# Shaping a nanobody against RNA polymerase subunit K

The target is subunit K of DNA-directed RNA polymerase from the TACK group of archaea. The site of interest combines a helical face, neighboring strands and loops, with both charged and hydrophobic side chains.

Target sequence: MVRRAKRRKSKLSEGDLLGPKRLTKYERTRIIAFRAQQIAAGSPLFLKDDEIPEGVTDPVELAELELKLGRIPVKIVRRVLNRQVILDLDELID

Starting nanobody (VHH) sequence: EVQLVESGGGLVQPGGSLRLSCAASRFTLSDYLMYWVRQAPGKGLEWVSEINPIDGSTKYPDSVKGRFTISRDNAKNTLYLQMNSLRPEDTAVYYCAANDVDDIIISLPFNDYRGQGTLVTVSS

A model of the two together, with the target as the first chain:
Amino acid sequence: MVRRAKRRKSKLSEGDLLGPKRLTKYERTRIIAFRAQQIAAGSPLFLKDDEIPEGVTDPVELAELELKLGRIPVKIVRRVLNRQVILDLDELID
Amino acid sequence: EVQLVESGGGLVQPGGSLRLSCAASRFTLSDYLMYWVRQAPGKGLEWVSEINPIDGSTKYPDSVKGRFTISRDNAKNTLYLQMNSLRPEDTAVYYCAANDVDDIIISLPFNDYRGQGTLVTVSS
Repeated sequence: MVRRAKRRKSKLSEGDLLGPKRLTKYERTRIIAFRAQQIAAGSPLFLKDDEIPEGVTDPVELAELELKLGRIPVKIVRRVLNRQVILDLDELID
Repeated sequence: EVQLVESGGGLVQPGGSLRLSCAASRFTLSDYLMYWVRQAPGKGLEWVSEINPIDGSTKYPDSVKGRFTISRDNAKNTLYLQMNSLRPEDTAVYYCAANDVDDIIISLPFNDYRGQGTLVTVSS
């Protein structure tokens, strides 16, 4: 577990993001897997009724759709050596 | 067992103000990503504020920005939501919620901890 530290967030650059200005493939896979587990456990969807394609009930497919539409209130924690940041999804979609 | 207990809800006229409180027990509130979330009748969960444990920064959706202020009192281990210029669409059950800081955090509808809620009704 990364030790918590107080840090003042500054202007956003790739150095401030501790990584690329987009979701990595690993981060995307983690988000979809975690969200699919919540959906399978009975979580309400972040989709309007008319946004759900007819016949789509699979939690993984639903999580992928939620992410595609930018509806998941997710944060990504990036850690490089002794630095740590908490990023919102919209900071990583440019 | 960790508990979050919300209070301060009630009936208020449009344009009015309320302050919600969330008392936390058996954990140090300032170490967690803390949220206020709400659920209007027949609607899904909506986050309305958060406070970052690392840098103390706060965030709000456009629907409440400028009207709502999240804060905390570490001595009382209590989270607050100051709600001003209330509108009928702010009518909802309001929940205090918390997540551990891990490698990803999905606050809604899954929180590591969430209280039972306090009802805010904005009506003339």

All structures and outcomes here are computed predictions, plausible but untested by experiment. Residues are numbered sequentially along each chain, not by an antibody scheme. Each candidate alters the nanobody's binding loops (CDR1 to CDR3) and is compared with the working design, the best so far.

## The CDR2 and CDR3 loops

The first candidate has leucine in place of Pro53 and glutamine in place of Asp55, both in CDR2. The starting design cannot be placed reliably on the target, so neither residue has known partners. The pair ranks worse and is dropped. Placement stays uncertain, leaving no contacts to explain why.

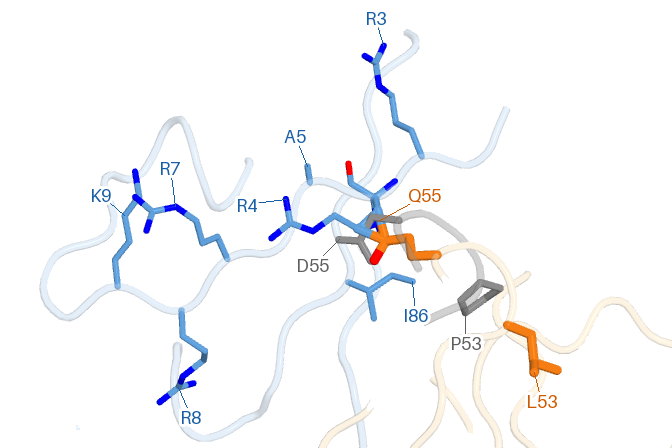
Leucine in place of Pro53 and glutamine in place of Asp55, with old side chains gray, new ones orange, and target residues, including Arg4, Arg7 and Ile86, blue. Here and below, any dashes link polar atoms that lie close in one sampled model; some don't hold up in repeat predictions, and the text doesn't count them.

In CDR3, methionine goes in place of Asp103, whose partners are likewise unknown. Predicted binding is reduced, so aspartate stays. The change removes a negative charge, but without a dependable pose its role is unclear.

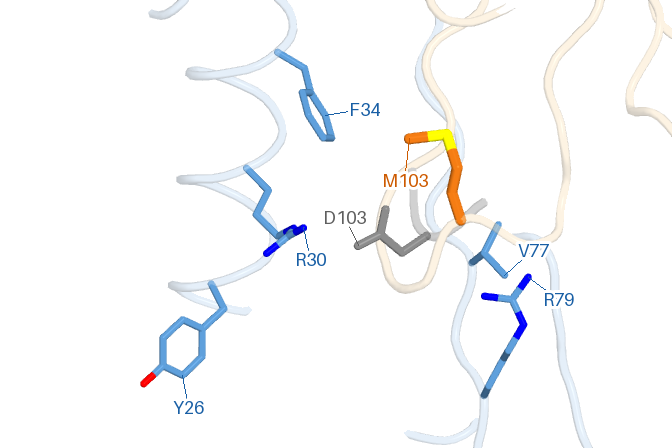
Methionine in place of Asp103, with target Tyr26, Arg30, Phe34, Val77 and Arg79.

Next come glutamate in place of Asp55 and asparagine in place of Asp103, again with no established contacts. These changes are expected to hurt and are discarded. The complex remains unsettled, and neither can be blamed alone.

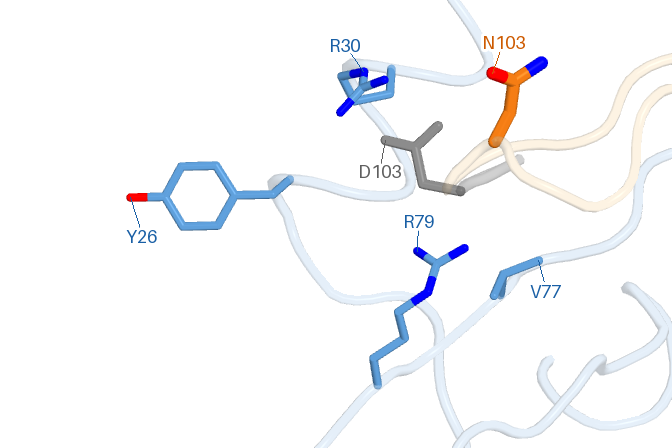
Asparagine in place of Asp103, with target Tyr26, Arg30, Val77 and Arg79.

Farther along CDR3, phenylalanine goes in place of Pro109, which has no assignable partner. This candidate ranks better and becomes the working design. A credible pose now emerges, with Phe109 against target Pro73. The larger hydrophobic surface, or release from proline's backbone constraint, may help the loop settle.

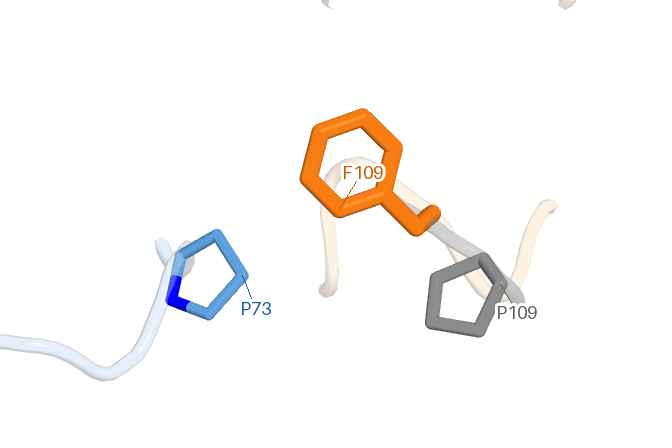
Phenylalanine in place of Pro109, with target Pro73.

## CDR3 between helix and strand

Aspartate goes in place of Ile104, which rests against target Tyr26 and Arg30 and shares a backbone hydrogen bond with target Val77. Predicted binding is improved, and the change is kept. Asp104 preserves that bond and forms salt bridges with target Arg30 and Arg79, suggesting that an acid suits this basic patch better than a hydrocarbon.

Nearby, binder Asp103 trades its salt bridge with target Arg30 for a backbone hydrogen bond to target Arg79. Binder Lys59 also gains a salt bridge with target Glu91, and binder Phe109 reaches target Phe46.

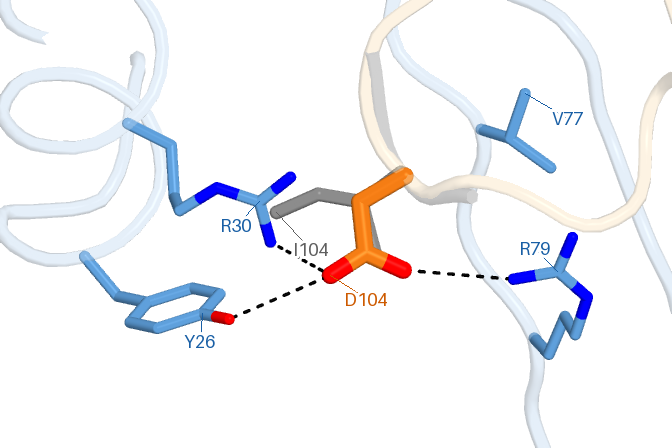
Aspartate in place of Ile104, with target Tyr26, Arg30, Val77 and Arg79.

The next candidate puts asparagine in place of Phe110, whose ring lies against target Gln38. It ranks about level, so phenylalanine stays. Asparagine only grazes that glutamine, and binder Phe109 loses touch with target Phe46. Neither contact appears decisive.

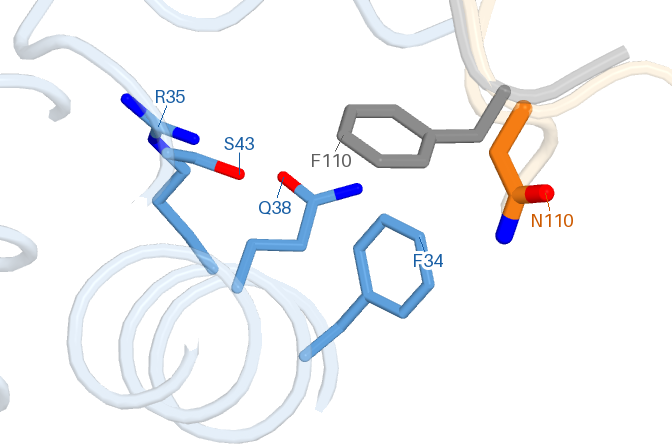
Asparagine in place of Phe110, with target Phe34, Arg35, Gln38 and Ser43.

## CDR1 and CDR2 over the strands

In CDR1, aspartate goes in place of Leu33, which leans on target Lys75. The candidate ranks far worse and is rejected, with no reliable pose remaining. An acid near lysine can look attractive, but lysine also has a long hydrocarbon stem. Leucine may cover that stem in a spot where a charge is costly to bury.

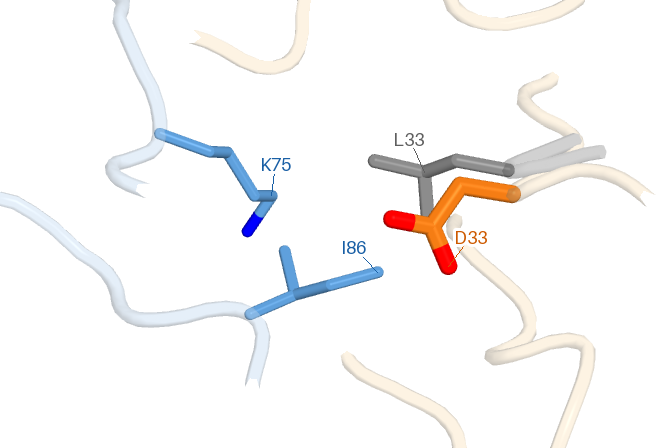
Aspartate in place of Leu33, with target Lys75 and Ile86.

Another candidate has leucine in place of both Pro53 and Lys59. The proline contacts target Ile86, while the lysine pairs with target Asp88 and Glu91 and lies near the like charge of target Lys75. Predicted binding is sharply reduced, and both changes are dropped. The nanobody loses its defined placement, perhaps through lost salt bridges, an altered loop shape, or both.

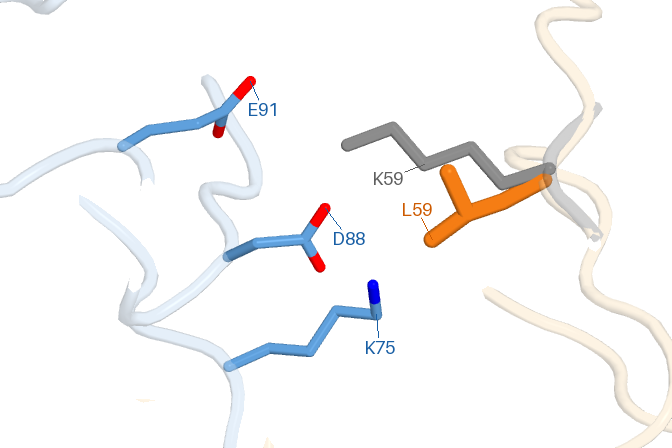
Leucine in place of Lys59, with target Lys75, Asp88 and Glu91.

Tryptophan goes in place of Asn52, a CDR2 residue that only brushes target Ile86. This is expected to hurt greatly and is not kept. No trustworthy pose results; the double ring may be too large for the space.

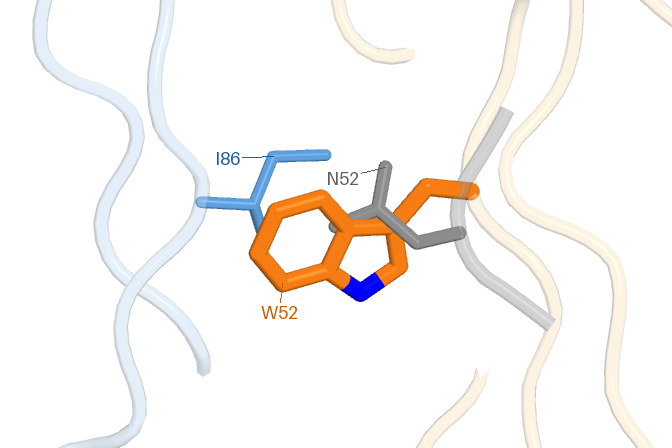
Tryptophan in place of Asn52, with target Ile86.

## CDR3 along the strand edge

Glutamate in place of Asp103 comes with proline in place of Phe109. The aspartate's backbone bonds to target Arg79, and the phenylalanine touches target Phe46 and Pro73. The pair ranks worse, so the working design stands. Glu103 keeps the bond, while Pro109 reaches only the target proline. Losing the ring is the likelier cause, given the earlier single change at 109, though glutamate may contribute.

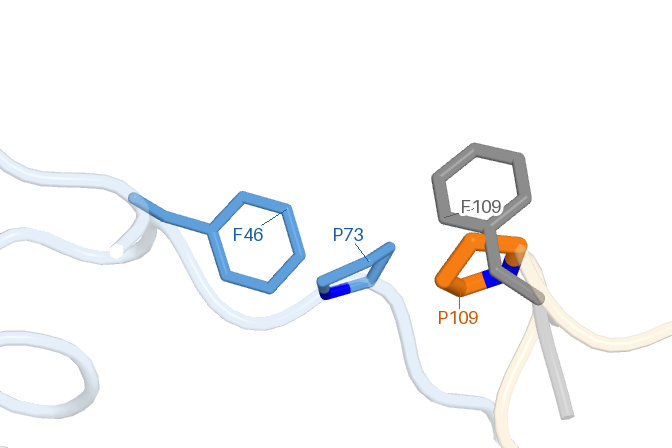
Proline in place of Phe109, with target Phe46 and Pro73.

Valine goes in place of Leu108, which touches target Pro73 and Lys75 and bonds to the proline backbone to backbone. Predicted binding is essentially unchanged, and leucine stays. Valine retains those interactions and adds contact with target Val74, so either hydrophobic side chain seems adequate.

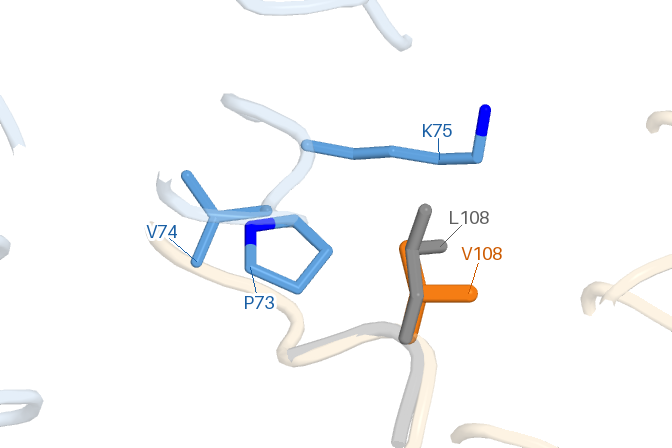
Valine in place of Leu108, with target Pro73, Val74 and Lys75.

Next is glycine in place of Ile105, which nestles among target Ile31, Phe34 and Val74. Ranking far worse, this candidate is set aside. Its position on the target becomes uncertain, probably because glycine both empties a hydrophobic niche and loosens the backbone.

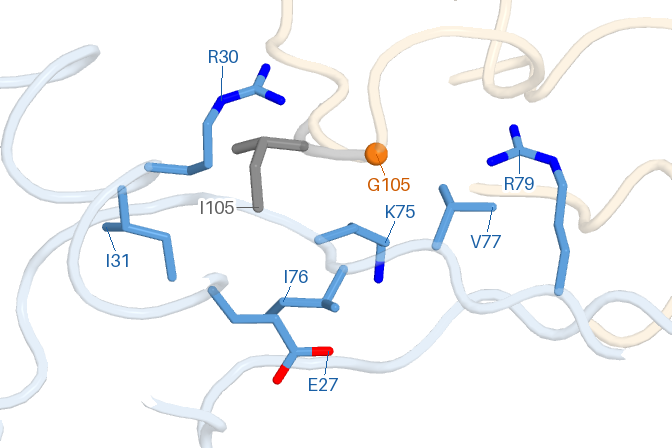
Glycine in place of Ile105, with target residues including Arg30, Ile31 and Ile76.

## Around target Ile86 and Gln38

Phenylalanine goes in place of Asn52, at the fringe of target Ile86. Predicted binding is reduced, and asparagine remains. The ring does settle against that isoleucine, but binder Ile54 loses contact with target Gln84 and Ile86, and binder Val101 loses its backbone bond to target Gln84. As with tryptophan, bulk here seems to disturb the surrounding fit.

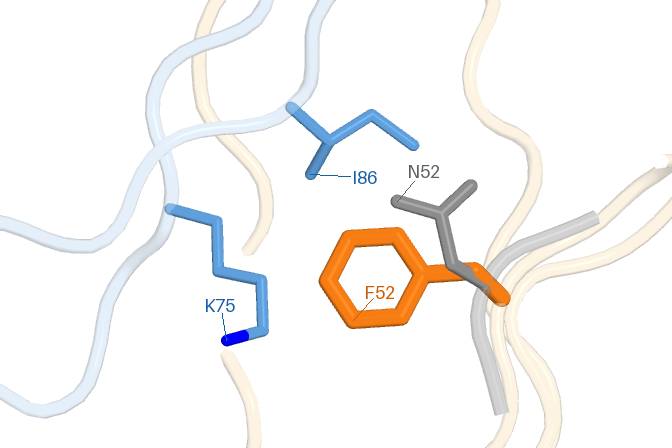
Phenylalanine in place of Asn52, with target Lys75 and Ile86.

The following candidate has glutamine in place of Ile54, which lies across target Gln84 and Ile86. It ranks worse and is dropped. Glutamine keeps both contacts and adds a hydrogen bond to the backbone of target Gln84, but binder Val101 loses its bond to that residue. The new bond may not repay the cost of stripping water from an amide.

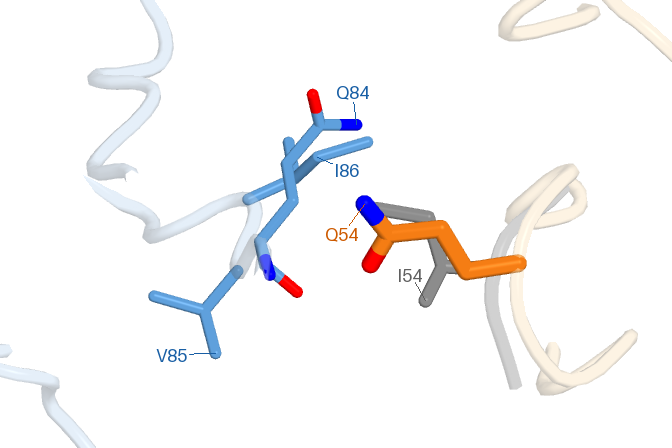
Glutamine in place of Ile54, with target Gln84, Val85 and Ile86.

Alanine in place of Asp103 is paired with leucine in place of Phe110; the old residues meet target Arg79 and Gln38, respectively. The pair is expected to make little difference and is not adopted. Ala103 keeps the backbone bond, which needs no acidic side chain. Leu110 scarcely reaches the glutamine, binder Ser107 loses its hydrogen bond there, and binder Phe109 leaves target Phe46, all at little apparent net cost.

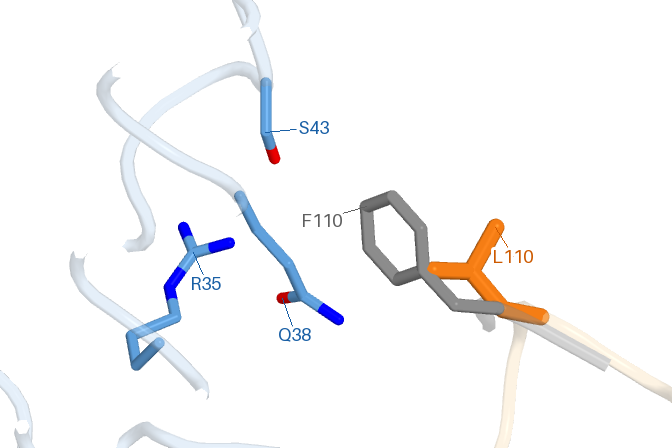
Leucine in place of Phe110, with target Arg35, Gln38 and Ser43.

Phenylalanine goes in place of Leu33, the CDR1 contact with target Lys75. The change is expected to hurt, so leucine stays. The ring touches target Lys75 and Ile86, but the nanobody shifts. Its framework Leu45 meets target Leu45 and Phe46, and its Lys59 pairs with target Asp90, while its Pro53 and Ile54 lose their hold around target Ile86. The gains apparently fail to offset the displacement of CDR2.

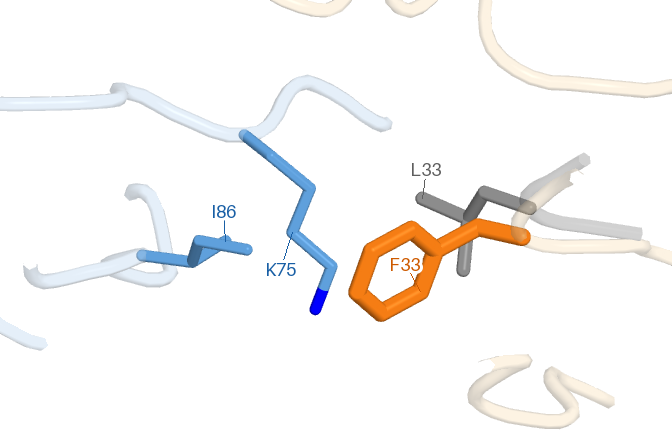
Phenylalanine in place of Leu33, with target Lys75 and Ile86.

Tyrosine is tried in place of Ile54, the neighbor of target Gln84 and Ile86. Predicted binding is about the same, and isoleucine is retained. Tyrosine keeps both partners, although binder Val101 loses them and binder Leu33 parts from target Lys75. The broad ring may compensate in a way glutamine cannot.

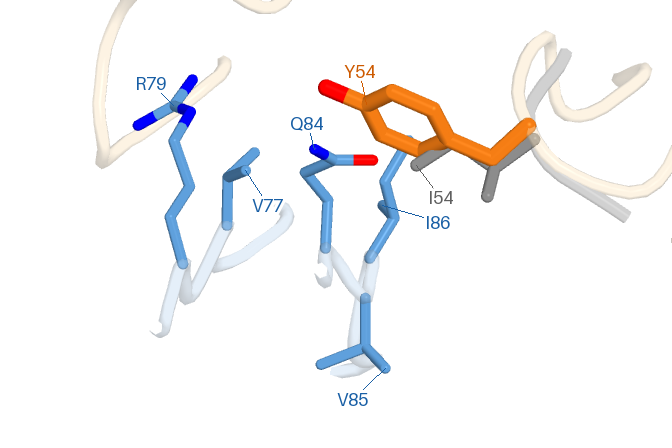
Tyrosine in place of Ile54, with target residues including Gln84, Val85 and Ile86.

## CDR3 against the helical face

Threonine in place of Asn99 accompanies isoleucine in place of Ser107. The asparagine has no persistent target contact, while the serine touches target Phe34 and hydrogen-bonds to target Gln38. This candidate ranks better, and both changes enter the working design.

Ile107 fits among target Phe34, Arg35, Gln38, Ile72 and Val74, whereas Thr99 still lacks a steady partner. Binder Ile105 exchanges target Val74 for Ile76, binder Asp103 swaps its bond to target Arg79 for a salt bridge with target Arg30, and binder Val101 loses its bond to target Gln84. Filling a largely hydrophobic pocket is a plausible explanation, but neither change is tested alone.

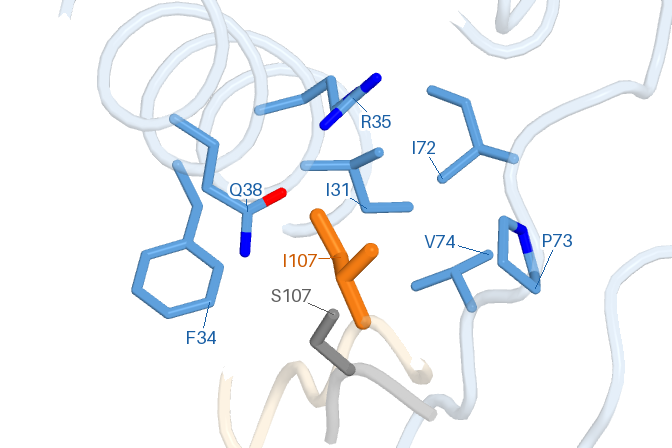
Isoleucine in place of Ser107, with target residues including Phe34, Arg35, Gln38, Ile72 and Val74.

Threonine goes in place of Asp103 and asparagine in place of Asp104, where both acids form salt bridges with target Arg30. Predicted binding is greatly reduced, so the acids stay. Asn104 keeps the backbone bond with target Val77, Thr103 only skims target Val77 and Arg79, and binder Ile106 gains contact with target Lys75. Losing both salt bridges probably explains the drop, though their shares cannot be separated.

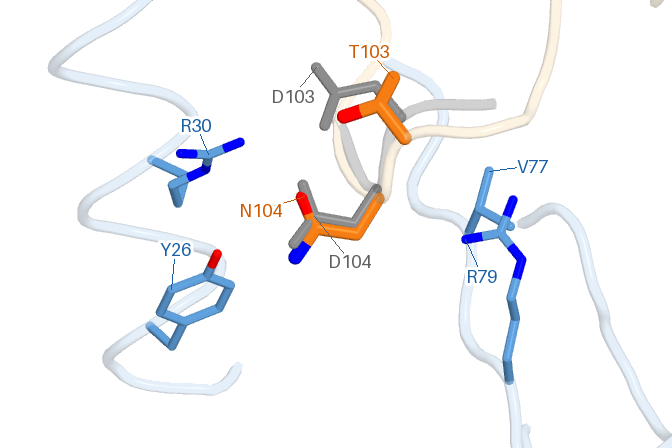
Threonine in place of Asp103 and asparagine in place of Asp104, with target Tyr26, Arg30, Val77 and Arg79.

## The interface as a whole

The best design carries threonine in place of Asn99, aspartate in place of Ile104, isoleucine in place of Ser107 and phenylalanine in place of Pro109. It ranks far better than the start, and its interface is predicted with moderate confidence.

Final sequence: EVQLVESGGGLVQPGGSLRLSCAASRFTLSDYLMYWVRQAPGKGLEWVSEINPIDGSTKYPDSVKGRFTISRDNAKNTLYLQMNSLRPEDTAVYYCAATDVDDDIIILFFNDYRGQGTLVTVSS

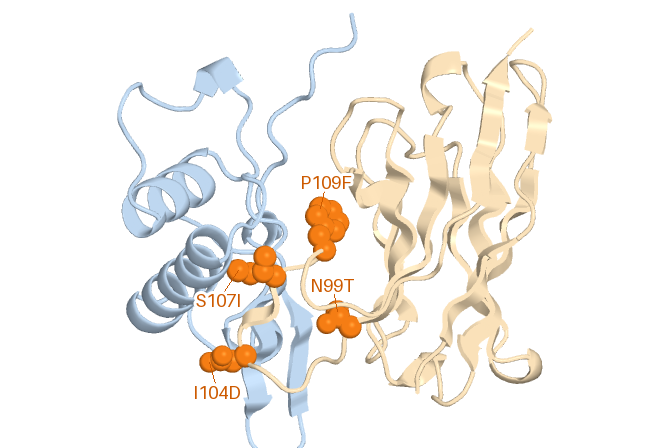
The final complex, with the target pale blue, the binder pale orange and side chains that differ from the start as orange spheres.

The predictions favor a CDR3 that runs along the target's strand edge, with binder residues 104, 106 and 108 making backbone bonds to target Val77, Lys75 and Pro73. They favor negative charge facing target Arg30, especially binder Asp104, and hydrophobic side chains farther along the binder loop: Ile105 between helix and strand, Phe109 against target Phe46 and Pro73, and probably Ile107. Binder positions 108 and 110 appear more tolerant.

Elsewhere on the binder, the modelled preference is for leucine at 33, a small residue such as asparagine at 52, and isoleucine or tyrosine at 54. Pro53 and Lys59, changed only in pairs, also look worth keeping, the lysine for its salt bridges with target Asp88 and Glu91. The predictions argue against an acid or a ring at 33, aromatic bulk at 52, glutamine at 54, glycine at 105, and neutralizing 103 and 104 together.